# Nanobody mutations against a J domain-containing protein from Actinopterygii

Target sequence: MVSEPLYKSKTGYYEILDVVPGATQAQIKTAYYKQSFIYHPDRNAGSDAATVRFSEINEAYTVLGNKALRRKYDRGCG

Starting nanobody, numbered sequentially rather than by an antibody scheme: EVQLQESGGGLVQAGGSLRLSCAASGRTSSIITMGWFRQAPGKEREFVAEILLSLDLIYYADSVKGRFTISRDNAKNTVYLQMNSLKPEDTAVYYCAALIETTIPRYYWGQGTQVTVSS

In silico complex, binder last:
């Protein structure tokens, strides 16, 4: 039984990574690196907004970068 | 893992130019970005310029746009910072920076090279 929390986001994970829902795992990885670079706290002088965004980006990739978790996410979204 | 070696710092008159180099070695296939940050006395380290290597996307801090140019030589795993129209406020230790592919991407830093702009 998988008891992981439902992935809650006010903005969907594909939107967070700026990538289409049909993206390949390679495209998702590339999008993750781009978003990580843009919002990295060390690049943004520790901005609270950038740090929150960076955290959201890492959460999105935890799910979308893993094929099994991505499948569960895609089913839960509908 | 990844080692970064800066060169090209020095003393230069205001209005002058200087070119910094940074060579990466070690596990260079793990590098996501390469770029430059700087730290002036009494201030926090600040972003200057960076290249996202996979897409050749380049970003500059507002304070250096139009004056500084970042470029790279993929064959040498090297990035350059051409600094033109230098001002005394550009005086700082300049650090080469590489964002490295880990579980959560992290910056690795060179030892830094001093740039001093005299009036």
């Amino acid at each position: 039984m998988v008891s992981e929390p439902l992935y809650k986001s006010k903005t969907g994970y594909y939107e967070i990574l700026d990538v289409v829902p049909g993206a390949t795992q390679a495209q998702i990885k590339t999008a993750y690196y781009k978003q990580s670079f843009i919002y990295h706290p060390d690049r943004n002088a520790g901005s609270d907004a950038a740090t929150v965004r960076f955290s959201e980006i890492n959460e999105a990739y935890t799910v979308l970068g893993n094929k099994a978790l991505r499948r569960k996410y895609d089913r839960g979204c509908g | 893992e990844v080692q970064l070696q800066e060169s090209g710092g020095g003393l230069v008159q205001a209005g002058g130019s200087l070119r910094l180099s940074c060579a990466a070695s070690g596990r260079t296939s793990s590098i996501i970005t390469m770029g430059w940050f700087r730290q002036a006395p009494g201030k926090e380290r600040e972003f200057v310029a960076e290249i996202l290597l996979s897409l050749d996307l380049i970003y500059y801090a507002d304070s250096v746009k139009g004056r500084f140019t970042i470029s790279r030589d993929n064959a040498k795993n090297t990035v350059y910072l051409q600094m033109n129209s230098l001002k005394p406020e550009d005086t700082a230790v300049y650090y080469c920076a590489a964002l490295i592919e880990t579980t959560i991407p992290r910056y690795y830093w060179g030892q830094g090279t001093q740039v001093t702009v005299s009036s």

All structures and binding outcomes below were computed, not measured.

## Trial 1: L to D at position 55, L to V at position 99

Introducing D55 and V99 into the binder gave a predicted loss against the starting design, which remained the incumbent. In CDR2, L55 had only grazed target T30 and K34, while L99 in CDR3 had packed against target F37 and H40. The variant could not be placed reliably. Valine may have been too short, but the two mutations were not separated.

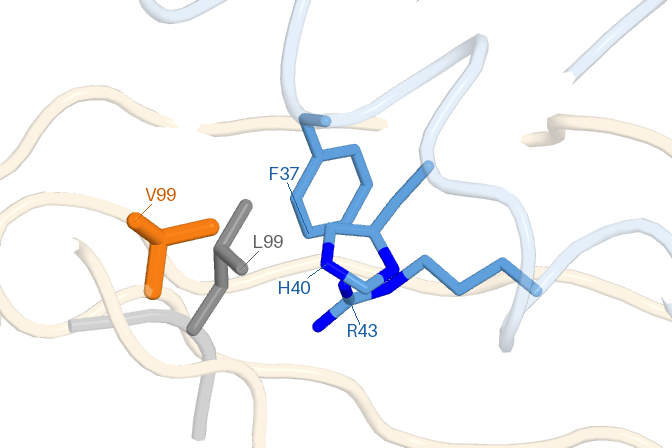
L to V at position 99 near target F37, H40 and R43, with the old side chain gray, the new one orange and target residues blue. These views use one predicted model apiece and draw its polar contacts as dashes; the discussion ignores those that don't recur across predictions.

## Trial 2: S to Y at position 54, L to T at position 99

The binder with Y54 and T99 was predicted to bind less well than the incumbent. S54 in CDR2 had made only marginal contact with target T30, and the variant had no dependable pose. Shortening L99 again may have weakened packing on target F37 and H40, although the bulky tyrosine could also have contributed.

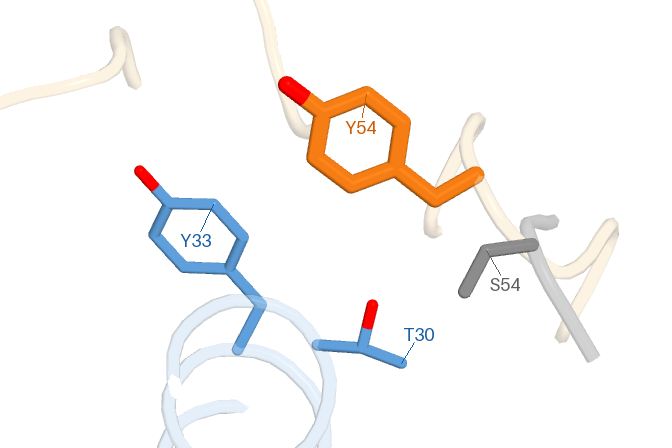
S to Y at position 54, with target T30 and Y33.

## Trial 3: L to E at position 57

Glutamate at this CDR2 position produced a predicted gain and was carried forward. Binder L57 had packed against K34 on a target helix, whereas E57 formed a salt bridge with it. Pairing with the lysine's positive charge apparently served better than nonpolar contact alone.

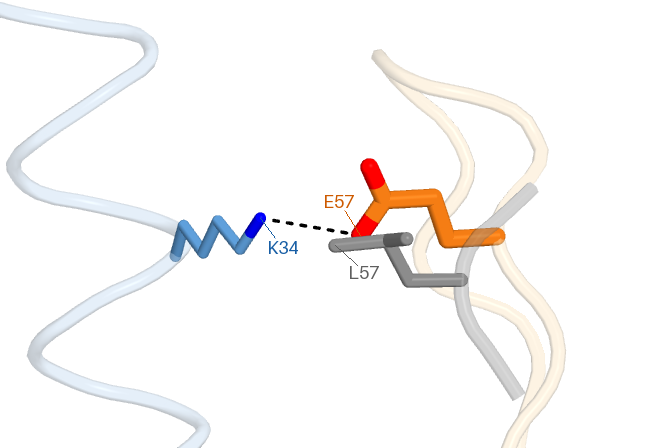
L to E at position 57, with target K34.

## Trial 4: L to E at position 52, E to T at position 57

Together, E52 and T57 caused a large predicted loss. In the incumbent, L52 of CDR2 packed against target K34 and E57 paired with its charge. No reliable pose emerged for the variant, so a glutamate at position 52 did not appear to compensate for the one removed from 57.

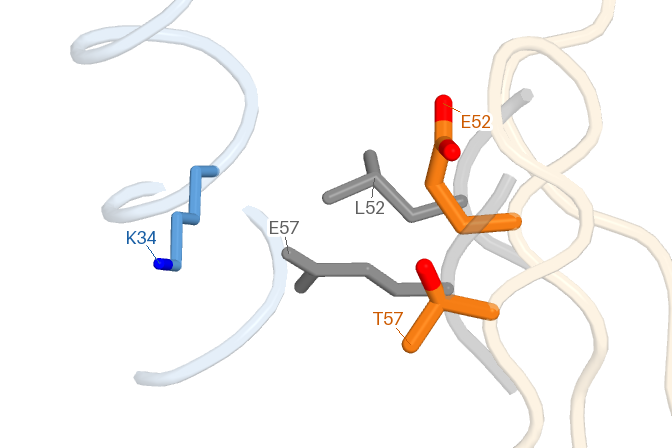
L to E at position 52 and E to T at position 57, with target K34.

## Trial 5: E to V at position 57

Valine alone was predicted to impair binding severely. The salt bridge to target K34 disappeared, and binder V57 made no consistent contact. Being short and uncharged, it probably offered neither the reach of the original leucine nor the attraction of glutamate.

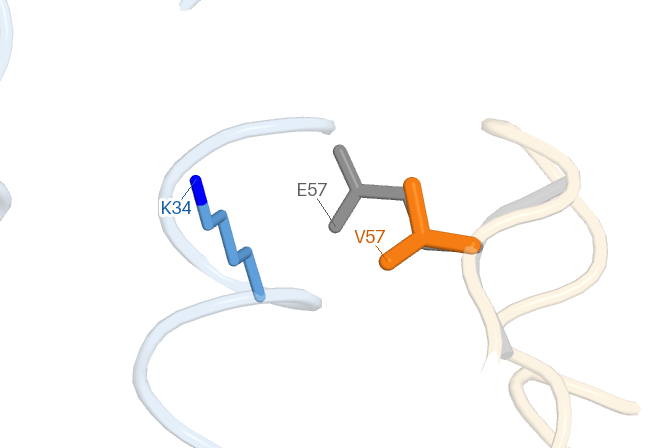
E to V at position 57, with target K34.

## Trial 6: E to Y at position 50, Y to A at position 107

A predicted loss followed the introduction of Y50 and A107. Binder E50 in CDR2 had packed on target F37 and formed a salt bridge with R43; tyrosine lost the bridge and lay against K34 and F37. In CDR3, Y107 had contacted target H40 and D42, but alanine retained only H40.

The binder also shifted. Its framework residues F37 and F47 gained contact with target F37, while its T33, L52 and L55 lost contacts along the same helix. The new packing apparently did not offset these losses.

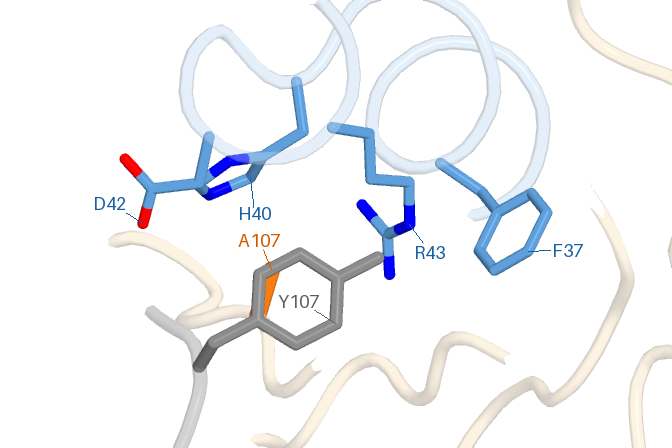
Y to A at position 107, with target F37, H40, D42 and R43.

## Trial 7: I to M at position 104, P to W at position 105

These neighboring CDR3 mutations were predicted to impair binding substantially. Binder I104 had packed against target F54 and N58, whereas methionine found no stable partner. W105 kept the proline's packing on target Y32 and backbone hydrogen bond to H40, and added a hydrogen bond to Y32 and packing on Y33, S36 and F54. However, binder L99 lost contact with H40. The large ring may have displaced its neighbors, though methionine's own effect was not isolated.

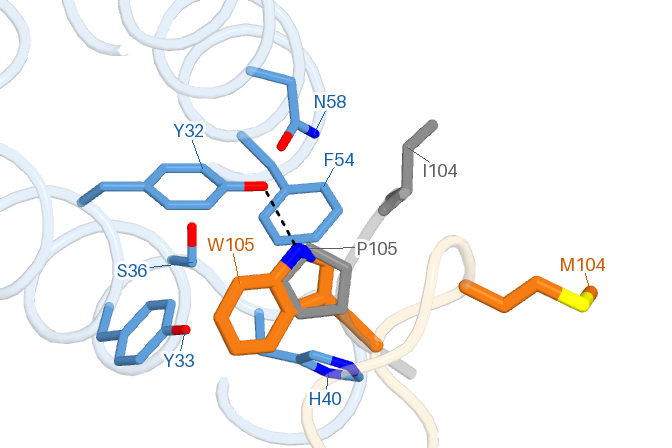
I to M at position 104 and P to W at position 105, with target Y32, Y33, S36, H40, F54 and N58.

## Trial 8: Y to H at position 59, I to V at position 104

The H59 and V104 combination led to a predicted loss. Histidine in CDR2 still packed on target F37, as tyrosine had, while valine kept the contact with target F54 but no longer reached N58. Both side chains were smaller, so reduced packing at either site could have been responsible.

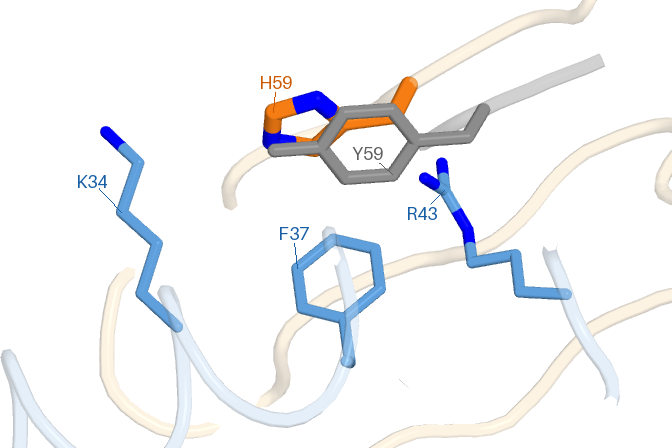
Y to H at position 59, with target K34, F37 and R43.

## Trial 9: L to F at position 52, I to V at position 100

Introducing F52 and V100 was predicted to improve binding, and both entered the incumbent. Binder L52 had packed on target K34, whereas phenylalanine spanned Y33, K34 and F37, a helical patch whose aromatic rings and lysine stem suit a flat nonpolar group. Neither residue at CDR3 position 100 contacted the target consistently. F52 was therefore the likelier contributor, although it was not tested alone.

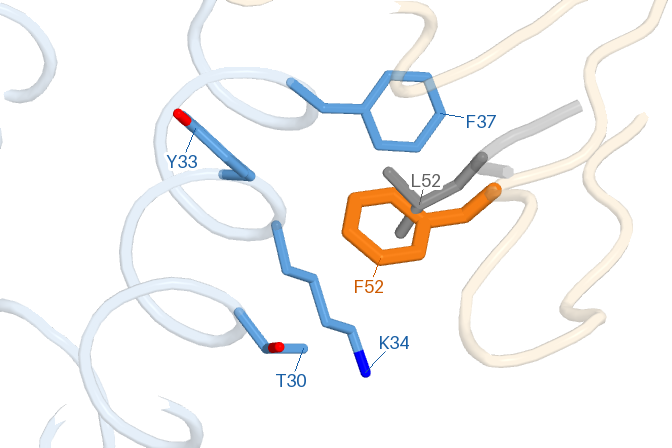
L to F at position 52, with target T30, Y33, K34 and F37.

## Trial 10: T to S at position 33, S to I at position 54

With S33 and I54, the binder showed a predicted gain and became the incumbent. Serine in CDR1 preserved the threonine's contact with target F37. Isoleucine turned a glancing contact with target T30 into packing on T30 and Y33. This added nonpolar coverage plausibly helped, but the gain could be assigned only to the pair.

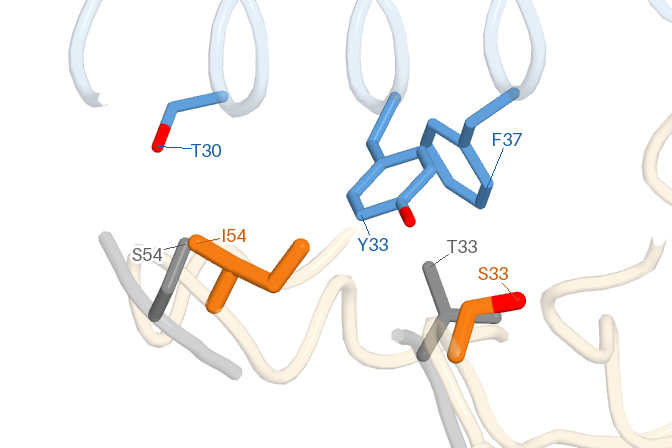
T to S at position 33 and S to I at position 54, with target T30, Y33 and F37.

## Trial 11: P to K at position 105

Lysine in place of this CDR3 proline brought a large predicted loss. Binder P105 had packed on target Y32 and made a backbone hydrogen bond to H40, and the variant lacked a credible pose. The compact, rigid proline may have held the loop in a shape that fitted this site.

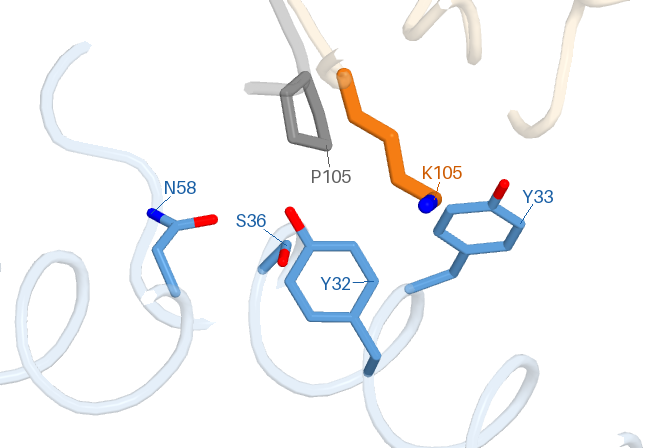
P to K at position 105, overlaid on the earlier design's pose, with target Y32, Y33, S36 and N58.

## Trial 12: Y to L at position 59

Leucine here was predicted to impair binding. Like tyrosine, binder L59 packed on target F37, but binder I54 lost its contact with target T30. The contacts did not fully explain the result; a broad ring against F37 may have seated CDR2 better.

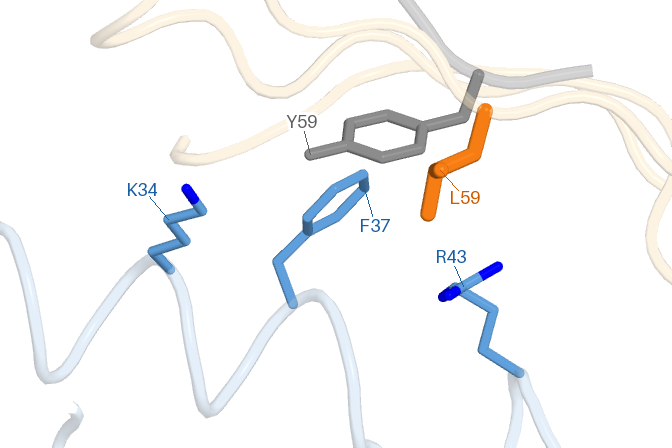
Y to L at position 59, with target K34, F37 and R43.

## Trial 13: E to P at position 50, Y to L at position 59

For P50 combined with L59, the predicted loss was large. Both original residues had packed on target F37, E50 had also paired with target R43, and the variant could not be positioned with confidence. Since L59 alone had been less damaging, proline probably added to the loss by removing the charge and constraining the backbone.

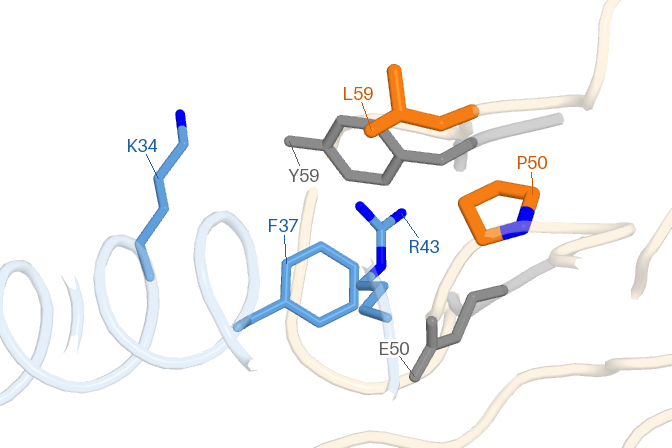
E to P at position 50 and Y to L at position 59, overlaid on the earlier design's pose, with target K34, F37 and R43.

## Trial 14: L to D at position 99, R to K at position 106

Placing D99 and K106 in CDR3 was predicted to impair binding markedly. L99 had packed on target F37 and H40, R106 had only brushed H40, and no trustworthy pose remained. A short, charged side chain against an aromatic surface was the more likely cause, as the arginine replacement was conservative.

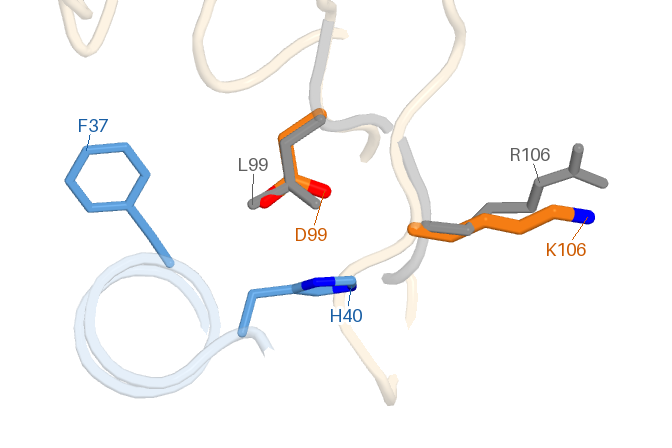
L to D at position 99 and R to K at position 106, overlaid on the earlier design's pose, with target F37 and H40.

## Trial 15: L to Y at position 55, Y to V at position 107

The Y55 and V107 variant incurred a large predicted loss. Binder L55 had packed on target T30, which tyrosine scarcely reached, and V107 retained target H40 but lost D42. The binder's framework residues F37 and F47 moved off target R43 and onto target F37, while binder S33 lost that ring. A shift had also accompanied A107, suggesting that Y107 helped fix the orientation, although both variants carried a second mutation.

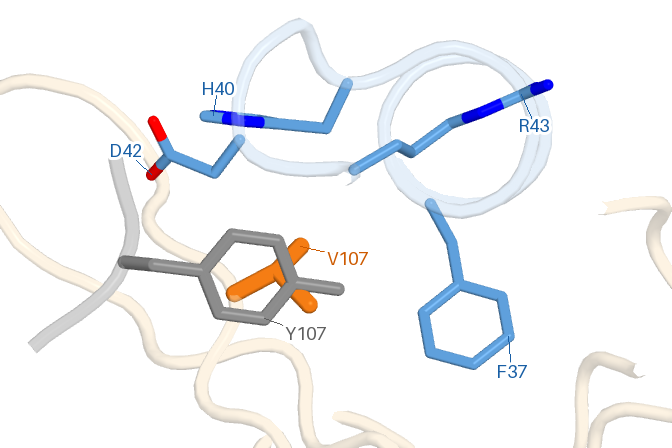
Y to V at position 107, with target F37, H40, D42 and R43.

## Trial 16: F to I at position 52

Isoleucine at this position resulted in a predicted loss. It kept target F37 but gave up the contacts that phenylalanine had made with Y33 and K34. New packing of binder L55, P105 and Y107 on target K34, F54 and R43, respectively, did not compensate. This single mutation supported the value of a ring spanning the patch.

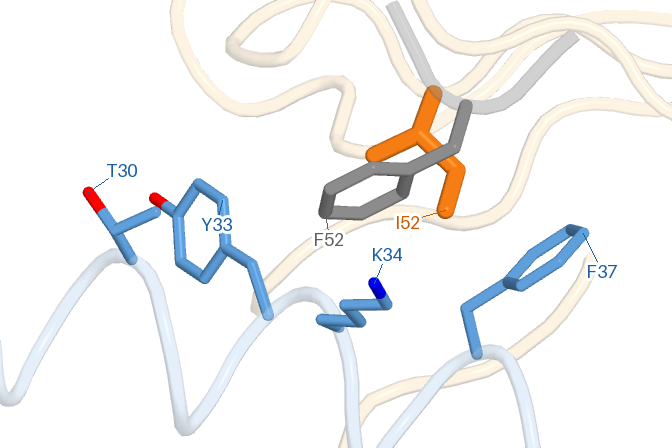
F to I at position 52, with target T30, Y33, K34 and F37.

## Trial 17: F to W at position 52, Y to W at position 107

The two tryptophans were predicted to impair binding greatly. Binder F52 had covered target Y33, K34 and F37, and Y107 had covered H40 and D42, but the variant had no reliable placement. One or both sites may have lacked room for the larger ring.

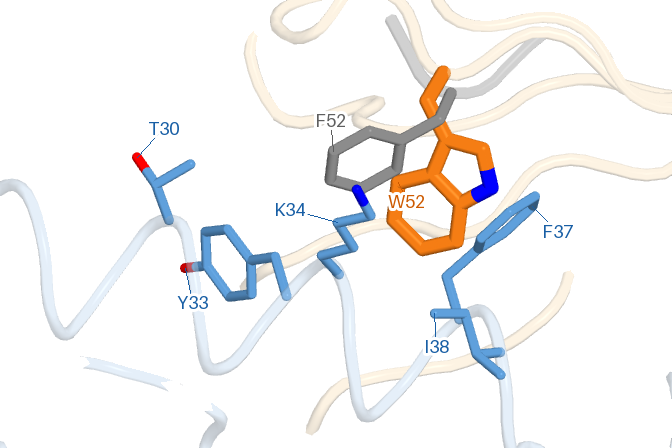
F to W at position 52, overlaid on the earlier design's pose, with target T30, Y33, K34, F37 and I38.

## Trial 18: I to D at position 104

Aspartate gave a large predicted loss. Binder I104 had packed on target F54 and N58, whereas D104 lost F54 and only skimmed N58. Together with the methionine and valine variants, this suggested a site sensitive to both nonpolar character and shape.

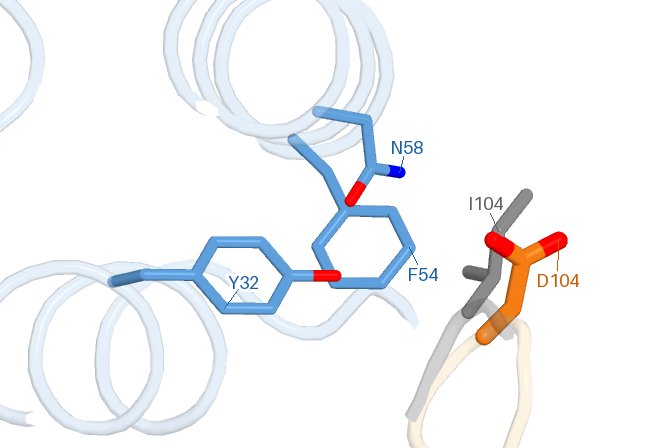
I to D at position 104, with target Y32, F54 and N58.

## Final design

The best design was the incumbent from trial 10, with a confidently modelled interface and a large predicted gain over the start. It carried T to S at position 33, L to F at position 52, S to I at position 54, L to E at position 57 and I to V at position 100.

Final sequence: EVQLQESGGGLVQAGGSLRLSCAASGRTSSIISMGWFRQAPGKEREFVAEIFLILDEIYYADSVKGRFTISRDNAKNTVYLQMNSLKPEDTAVYYCAALVETTIPRYYWGQGTQVTVSS

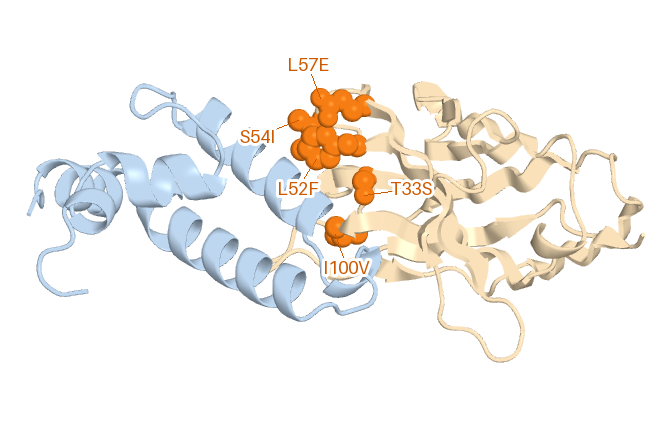
The final complex, with the target pale blue, the binder pale orange and side chains that differ from the start as orange spheres.

## What the predictions favored for this target

The predictions favored nonpolar packing along the target helix bearing T30, Y33, K34 and F37, combined with acidic partners for nearby basic residues. Binder E57 paired with target K34 and had the most direct support. Binder E50 paired with target R43 and was replaced only in double mutants. Binder E101 paired with target K29 and hydrogen-bonded to Y33, but was never varied.

On that helix, the preferred binder residues were phenylalanine at 52 and tyrosine at 59, with isoleucine at 54 supported as part of a pair. In CDR3, the predictions favored nonpolar I104 against target F54 and N58, and compact P105 against Y32. Paired mutations also argued for keeping L99 against target F37 and H40, and Y107 against H40 and D42.

The changes to avoid were removing the salt bridges, putting charge at packing positions 52, 99, 104 or 105, and shortening side chains that already fitted. Extra bulk was no general remedy: both variants with new tryptophans showed large predicted losses, even when the ring made additional contacts.